Nanobody edits against a tRNA-binding domain-containing protein

The target is a tRNA-binding domain-containing protein from bacterial candidate phyla.

Target sequence: MLREHFMKINFKNIFSLFKPSSDNIIDDKVVVAEVLSFEKHPNADRLRVVKLNTGDKVVEPIVCGAFNFEVGDKVVLALPDAEITHNLRDPEGKPFTLTKATIRGVESQGMICAAYELGVGSLNDEPGILILKPEAQTGSKFSPDLIQ

Starting nanobody: DVQLVESGGGLVQAGGSLRVSCAASGRTSSSYDYGWFRQAPGKEREFVAAIYPSGGSTYYADSVKGRFTISRDSAKNTVYLQMNSLKPEDTAVYYCAAGDYFYLNLLRNPEAYDYWGQGTQVTVSS

Structure prediction before any mutation:
């Protein structure tokens, strides 16, 4: 048993998660990250370019249109190839796979999620990204219990 | 390299309907995301609706949901906004915008869009 679970470190063998398609869990590429720094976007006054720590590595640049965060905040980062299935407050929309995007000339390496992109808010809520509890573990998967 | 021209604005009574159009031209115009924004006098430009490329998902501001429908005709390179049950508070200049592969948290940020039309006036009388 343990030796087969040891192989999961090198493969897609997740011990408590290698079982079942019945879980409706957030994608592995939607993770808790810490804001390391940010600056104004070179081509847009109301956009920011952000550097994030995912625990494994630093991800930059990330283009973000929100202003409700500070250095040290815990946020939700969707990496390229993430499935965004809970980002609609109304389930009319179809899920989409996130890609890198060039936004006003800067190629963003992911998306910092707002509440509505994670299915826990409305598109018309106050503009902003979701800020997590300070104790949220950098590099872990997002779950709703991490919301303040 | 993308040009956007809005049309179809005008004066309409409250409760009425109007369709505005955005004709897109230029290279790769069919692959862009399109948004409708509006700006009333003395107010900031606000998000109305967005549509992804080619049969893609649509998104609406809560204030227009159920009343407005965004659509696109790929053959005509035209994006439409059908506005029903119009209210005086819908009075604004309506702008079409286009940009590349948006993240949803940027859909309602006008500075994320690369290309803009010059707008078409919609006036809803009481």
């Amino acid at each position: 048993m343990l030796r087969e679970h040891f192989m999961k470190i090198n493969f897609k063998n997740i011990f408590s998660l290698f079982k079942p398609s019945s879980d409706n869990i957030i994608d592995d590429k939607v993770v808790v990250a810490e804001v390391l720094s940010f600056e104004k976007h070179p081509n847009a006054d109301r956009l920011r370019v952000v550097k994030l720590n995912t625990g494994d590595k630093v991800v930059e640049p990330i283009v973000c249109g929100a202003f409700n965060f500070e250095v040290g905040d815990k946020v939700v980062l969707a990496l390229p190839d993430a499935e965004i299935t809970h980002n609609l407050r109304d389930p009319e929309g179809k899920p989409f796979t996130l890609t890198k995007a060039t936004i006003r000339g800067v190629e963003s390496q992911g998306m910092i999620c707002a509440a509505y992109e994670l299915g826990v808010g409305s598109l018309n809520d106050e503009p902003g990204i979701l800020i997590l509890k300070p104790e949220a573990q950098t590099g872990s998967k997002f779950s709703p219990d991490l919301i303040q | 390299d993308v040009q956007l021209v809005e049309s179809g604005g005008g004066l309409v009574q409250a409760g009425g309907s109007l369709r505005v159009s955005c004709a897109a031209s230029g290279r790769t115009s069919s692959s862009y995301d399109y948004g409708w924004f509006r700006q009333a006098p003395g107010k900031e430009r606000e998000f109305v609706a967005a549509i992804y490329p080619s049969g893609g998902s649509t998104y609406y501001a809560d204030s227009v949901k159920g009343r407005f429908t965004i659509s696109r005709d790929s053959a005509k390179n035209t994006v439409y906004l059908q506005m029903n049950s119009l209210k005086p508070e819908d009075t604004a200049v309506y702008y079409c915008a286009a940009g590349d592969y948006f993240y949803l948290n940027l859909l309602r940020n006008p500075e994320a869009y690369d290309y803009w039309g010059q707008g078409t006036q919609v006036t809803v009388s009481s």

All structures and effects on binding described here are computed, not measured.

1. N105I+R108T+N109S+E111R gives a large predicted loss, so the starting design remains the parent. The original CDR3 residues hydrogen-bond to the target backbone: N105 at I112, R108 at L123, N109 at R46, and E111 at D45 and R46. The variant cannot be placed reliably, perhaps because this network is disturbed in so many places at once.

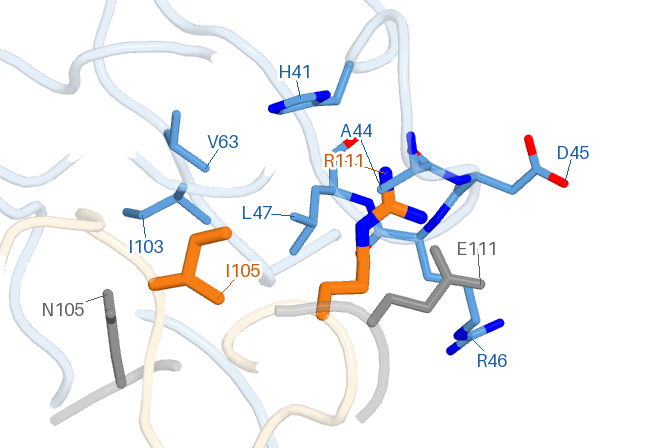
E111R and N105I are overlaid on the parent's pose near target D45, R46 and V63, with old side chains gray, new ones orange and target residues blue. Dashes in these pictures mark polar contacts in a single prediction; the text goes by what most predictions agree on, which may be fewer bonds.

2. Y59W+R108S is predicted to bind much more weakly and is dropped. In the parent, Y59 rests against target L88, while R108 lies along target L123 and bonds to its backbone. No dependable complex emerges. Tryptophan may be too bulky, or serine too short to replace arginine.

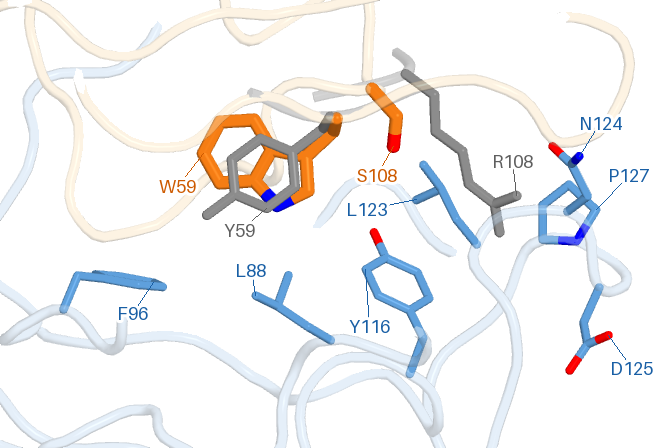
Y59W and R108S are laid onto the parent's pose beside target L88 and L123.

3. L104F+R108S is a far poorer predicted binder, and the parent stands. Binder L104 originally contacts target F96 and E117; the variant's position is uncertain. R108S is shared with the previous trial, which casts suspicion on shortening the arginine without isolating its effect.

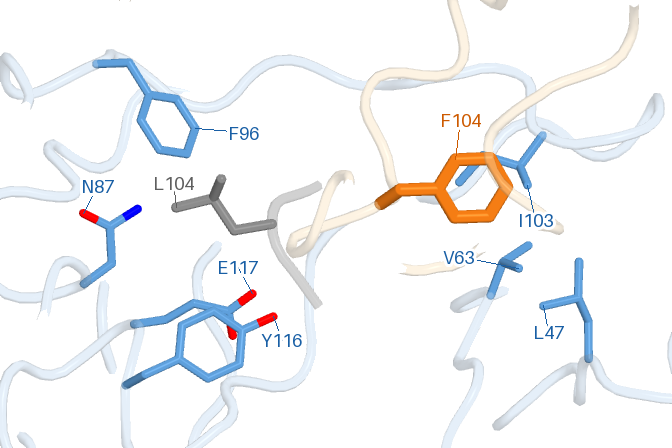
L104F appears in the parent's pose with target F96, Y116 and E117.

4. S57G+Y101T+Y103A+L107I is expected to enhance affinity greatly and becomes the parent. The binder shifts on the target. Its G57 makes a backbone-to-backbone hydrogen bond with target R89, which T101 grazes, and I107 meets target L88, whereas leucine had no steady partner. Binder A103 gives up the tyrosine's broad contacts, keeping only target M111, while the unedited D100 gains target A101 and F102 gains R89 and L98. Engaging the target's L88–R89 loop plausibly outweighs what is lost, though no single edit can be credited.

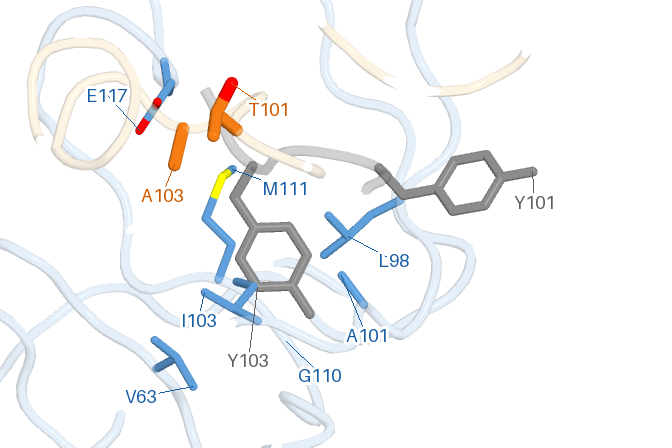
Y103A and Y101T are shown with target L98, A101 and M111.

5. L106F+I107T brings a large predicted loss and is set aside. Binder L106 only brushes target L47, G65 and I103, but that need not mean a ring would fit. Threonine also puts a hydroxyl where I107 offers target L88 a nonpolar surface. Without a credible pose, both explanations are tentative.

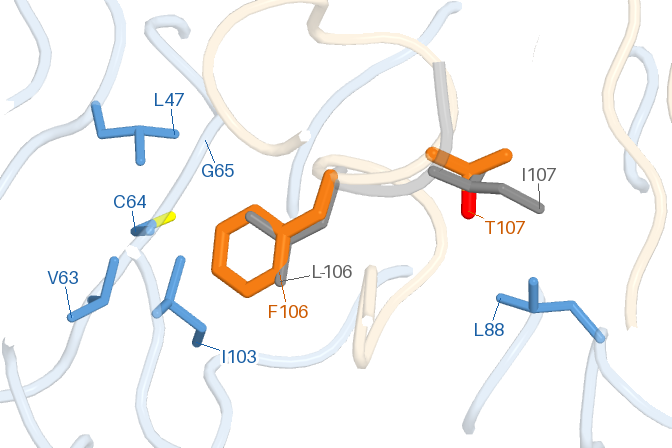
L106F and I107T are drawn with target L47, G65, L88 and I103.

6. Y52S+A103Y+N105H is predicted to bind more tightly and is carried forward. Binder H105 keeps the asparagine's hydrogen bond to the target G65 backbone, adds one to I112, and fits against C64 and I129. Its ring seems suited to a site offering both backbone partners and packing surface. The restored Y103 reaches target L98 as well as M111. In CDR2, the smaller S52 retains target R89 and releases L88, which binder F102 now contacts.

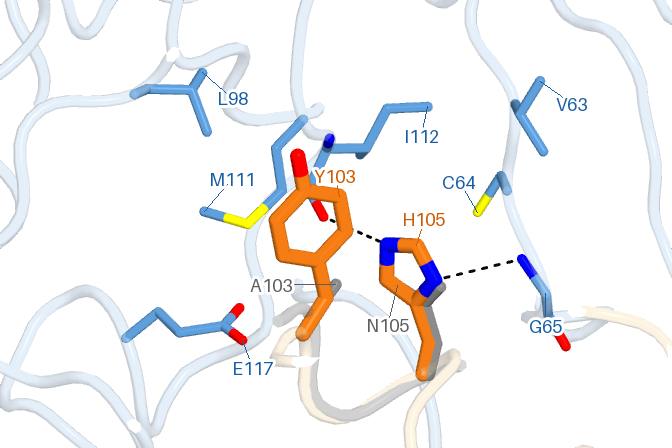
N105H and A103Y are shown among target C64, G65, L98, M111 and I112.

7. G56L+L104F yields a predicted gain and becomes the new parent. Binder L56 leans on target D90, where glycine only skimmed R89. F104 preserves the leucine's contacts with target A114 and L123 and its backbone bond to E117, and extends to Y116, D125 and P127. The ring probably fills this site more completely, although L56 may contribute. L104F thus belongs to a gain here and a loss in trial 3, with a different parent and companion edit.

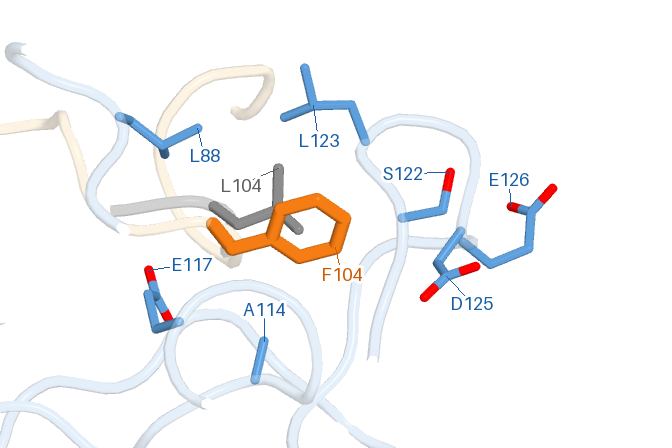
L104F is shown beside target A114, E117, L123 and D125.

8. H105I+E111R is expected to be a much weaker binder and is not kept. Isoleucine cannot reproduce the histidine's hydrogen bonds to target G65 and I112. Arginine reverses the charge of E111, whose carboxylate suits the backbone of target D45 and R46. Either change could explain why no convincing complex is found.

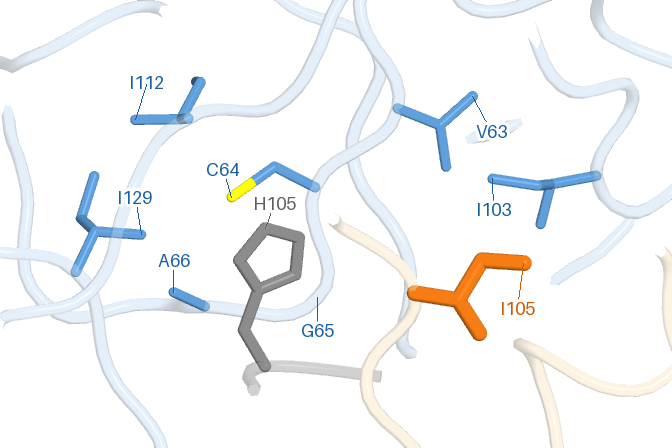
H105I is superimposed on the parent's pose near target C64, G65, I112 and I129.

9. D33S+F102W+F104Y is a poorer predicted binder, leaving the parent unchanged. In CDR1, serine forfeits the salt bridge from D33 to target R89. Binder W102 adds a hydrogen bond to the target backbone at L88, and Y104 bonds to L123 and D125 but loses P127. The new polar contacts apparently fail to repay the lost charge pairing and packing.

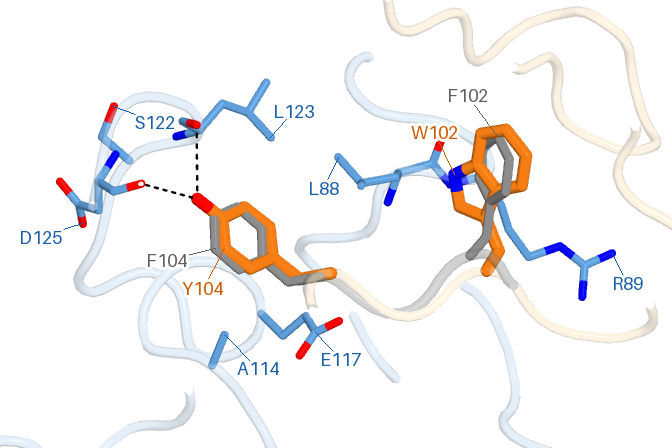
F104Y and F102W appear with target L88, R89, L123 and D125.

10. D33I+S52N+L56T+F102Y is expected to reduce affinity and is discarded. The binder's D33 salt bridge again disappears, T56 loses target D90, and Y102 no longer rests on target L88. Although N52 bonds to the target backbone at L88 and R89, binder G57 loses its bond there. A looser hold on this loop is a likely cause, but contacts made by binder F104 and D114 also lapse.

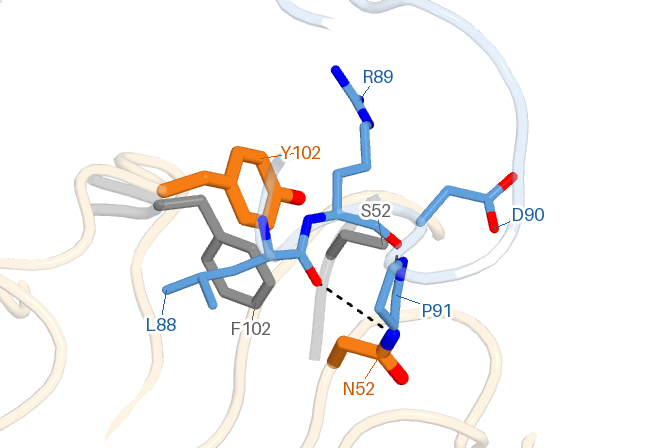
F102Y and S52N are drawn along target L88, R89, D90 and P91.

11. F102W+F104Y is predicted to bind more weakly, so the parent stays. This pair is therefore unfavorable even without the D33S of trial 9. Binder W102 touches the same residues as phenylalanine, while Y104 trades packing against target D125 and P127 for a hydrogen bond to the N124 backbone. Binder Y59 and H105 also lose contacts, suggesting that the larger side chains disturb the surrounding fit.

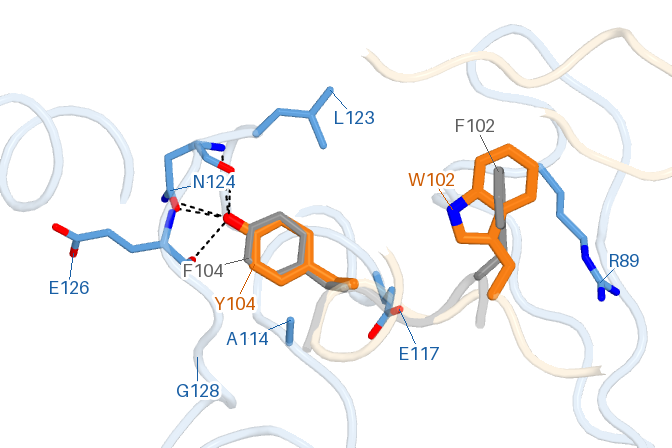
F104Y and F102W are shown with target R89, A114, L123 and N124.

12. F104S+H105I produces a large predicted loss and is rejected. Serine is too small to span the target surface from A114 to P127 that F104 covers, and isoleucine lacks the polar ring of H105. The variant has no trustworthy pose, consistent with the removal of neighboring anchors.

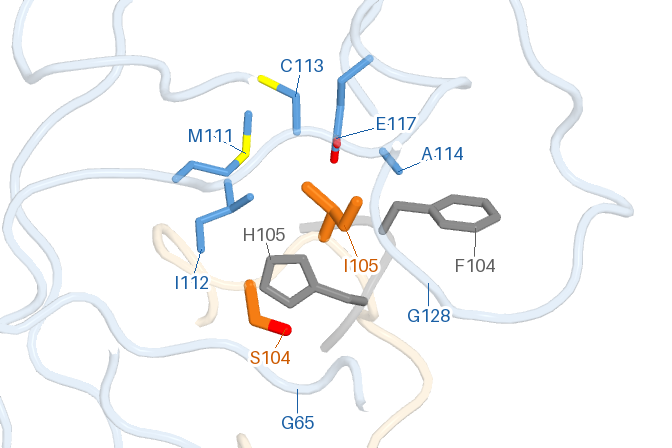
F104S and H105I are placed in the parent's pose near target G65, I112, A114 and E117.

13. L56N+L106G+I107L+D114S is a far poorer predicted binder, and the parent is retained. There, L56 contacts target D90, I107 contacts target L88, and D114 lies against target R104 and bonds to its backbone. Glycine at 106 may also loosen CDR3. The new complex is too uncertain to separate these effects.

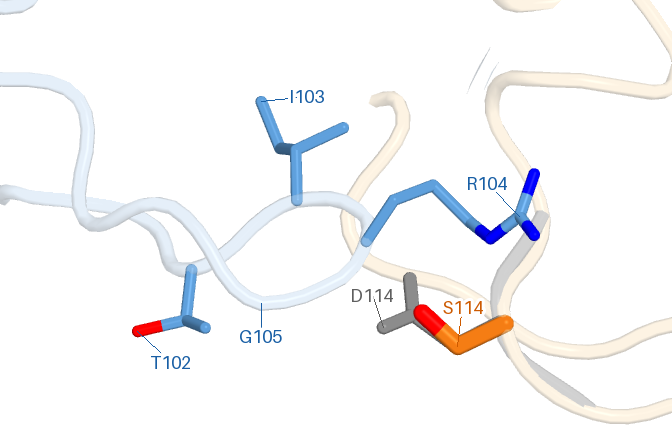
D114S is overlaid on the parent's pose beside target I103, R104 and G105.

14. F102M+D114P is expected to reduce affinity sharply and is not adopted. Binder M102 still meets target L88 and R89, but P114 loses the aspartate's hydrogen bond and scarcely reaches target R104. These contact changes alone hardly explain so large an effect. Proline may distort the base of CDR3, or the flat ring at 102 may matter in itself.

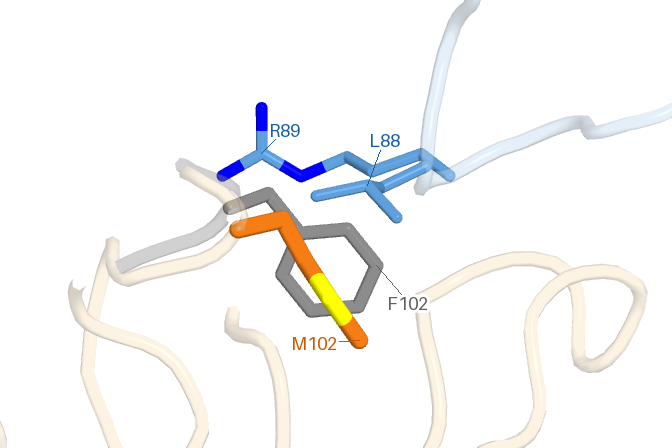
F102M is shown against target L88 and R89.

15. F102V+H105I+E111R is predicted to bind far more weakly, and the parent holds. It repeats the edits of trial 8 and shrinks the side chain facing target L88 and R89. Again no reliable pose results, so the valine's own effect is unknown.

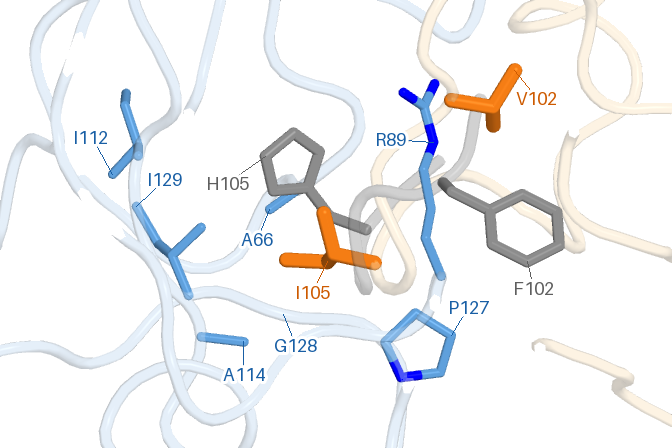
H105I and F102V are laid onto the parent's pose with target A66, R89, I112 and I129.

The best design comes from trial 7 and is expected to be a much stronger binder than the start. It carries Y52S+G56L+S57G+Y101T+L104F+N105H+L107I.

Final sequence: DVQLVESGGGLVQAGGSLRVSCAASGRTSSSYDYGWFRQAPGKEREFVAAISPSGLGTYYADSVKGRFTISRDSAKNTVYLQMNSLKPEDTAVYYCAAGDTFYFHLIRNPEAYDYWGQGTQVTVSS

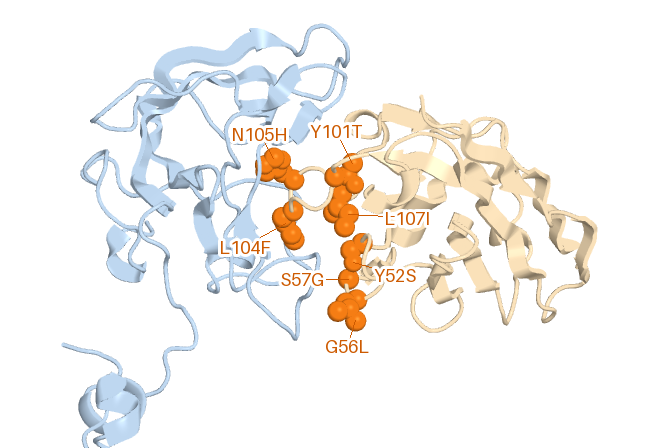
The final complex shows the target in pale blue and the binder in pale orange, with side chains that differ from the start as orange spheres.

The predictions favor a binder that surrounds the target's L88–D90 loop. Acidic D33 and D100 pair with target R89, small S52 and G57 bond to its backbone, Y59, F102 and I107 cover target L88, and L56 meets target D90. In the middle of CDR3, they favor tyrosine at 103 against target L98 and M111, phenylalanine at 104 among target A114, Y116, L123 and P127, and histidine at 105 for the backbone of target G65 and I112. Polar N109, E111 and D114 complete the interface through hydrogen bonds around target D45, R46 and R104.

Because the edits come in groups, the cautions apply most firmly to combinations. The predictions disfavor enlarging binder 102 and 104 together, as well as sets that remove the acids at 33, 111 or 114, put isoleucine at 105, shorten R108, or replace both L106 and I107. Extra hydrogen bonds do not appear to compensate for disturbed packing.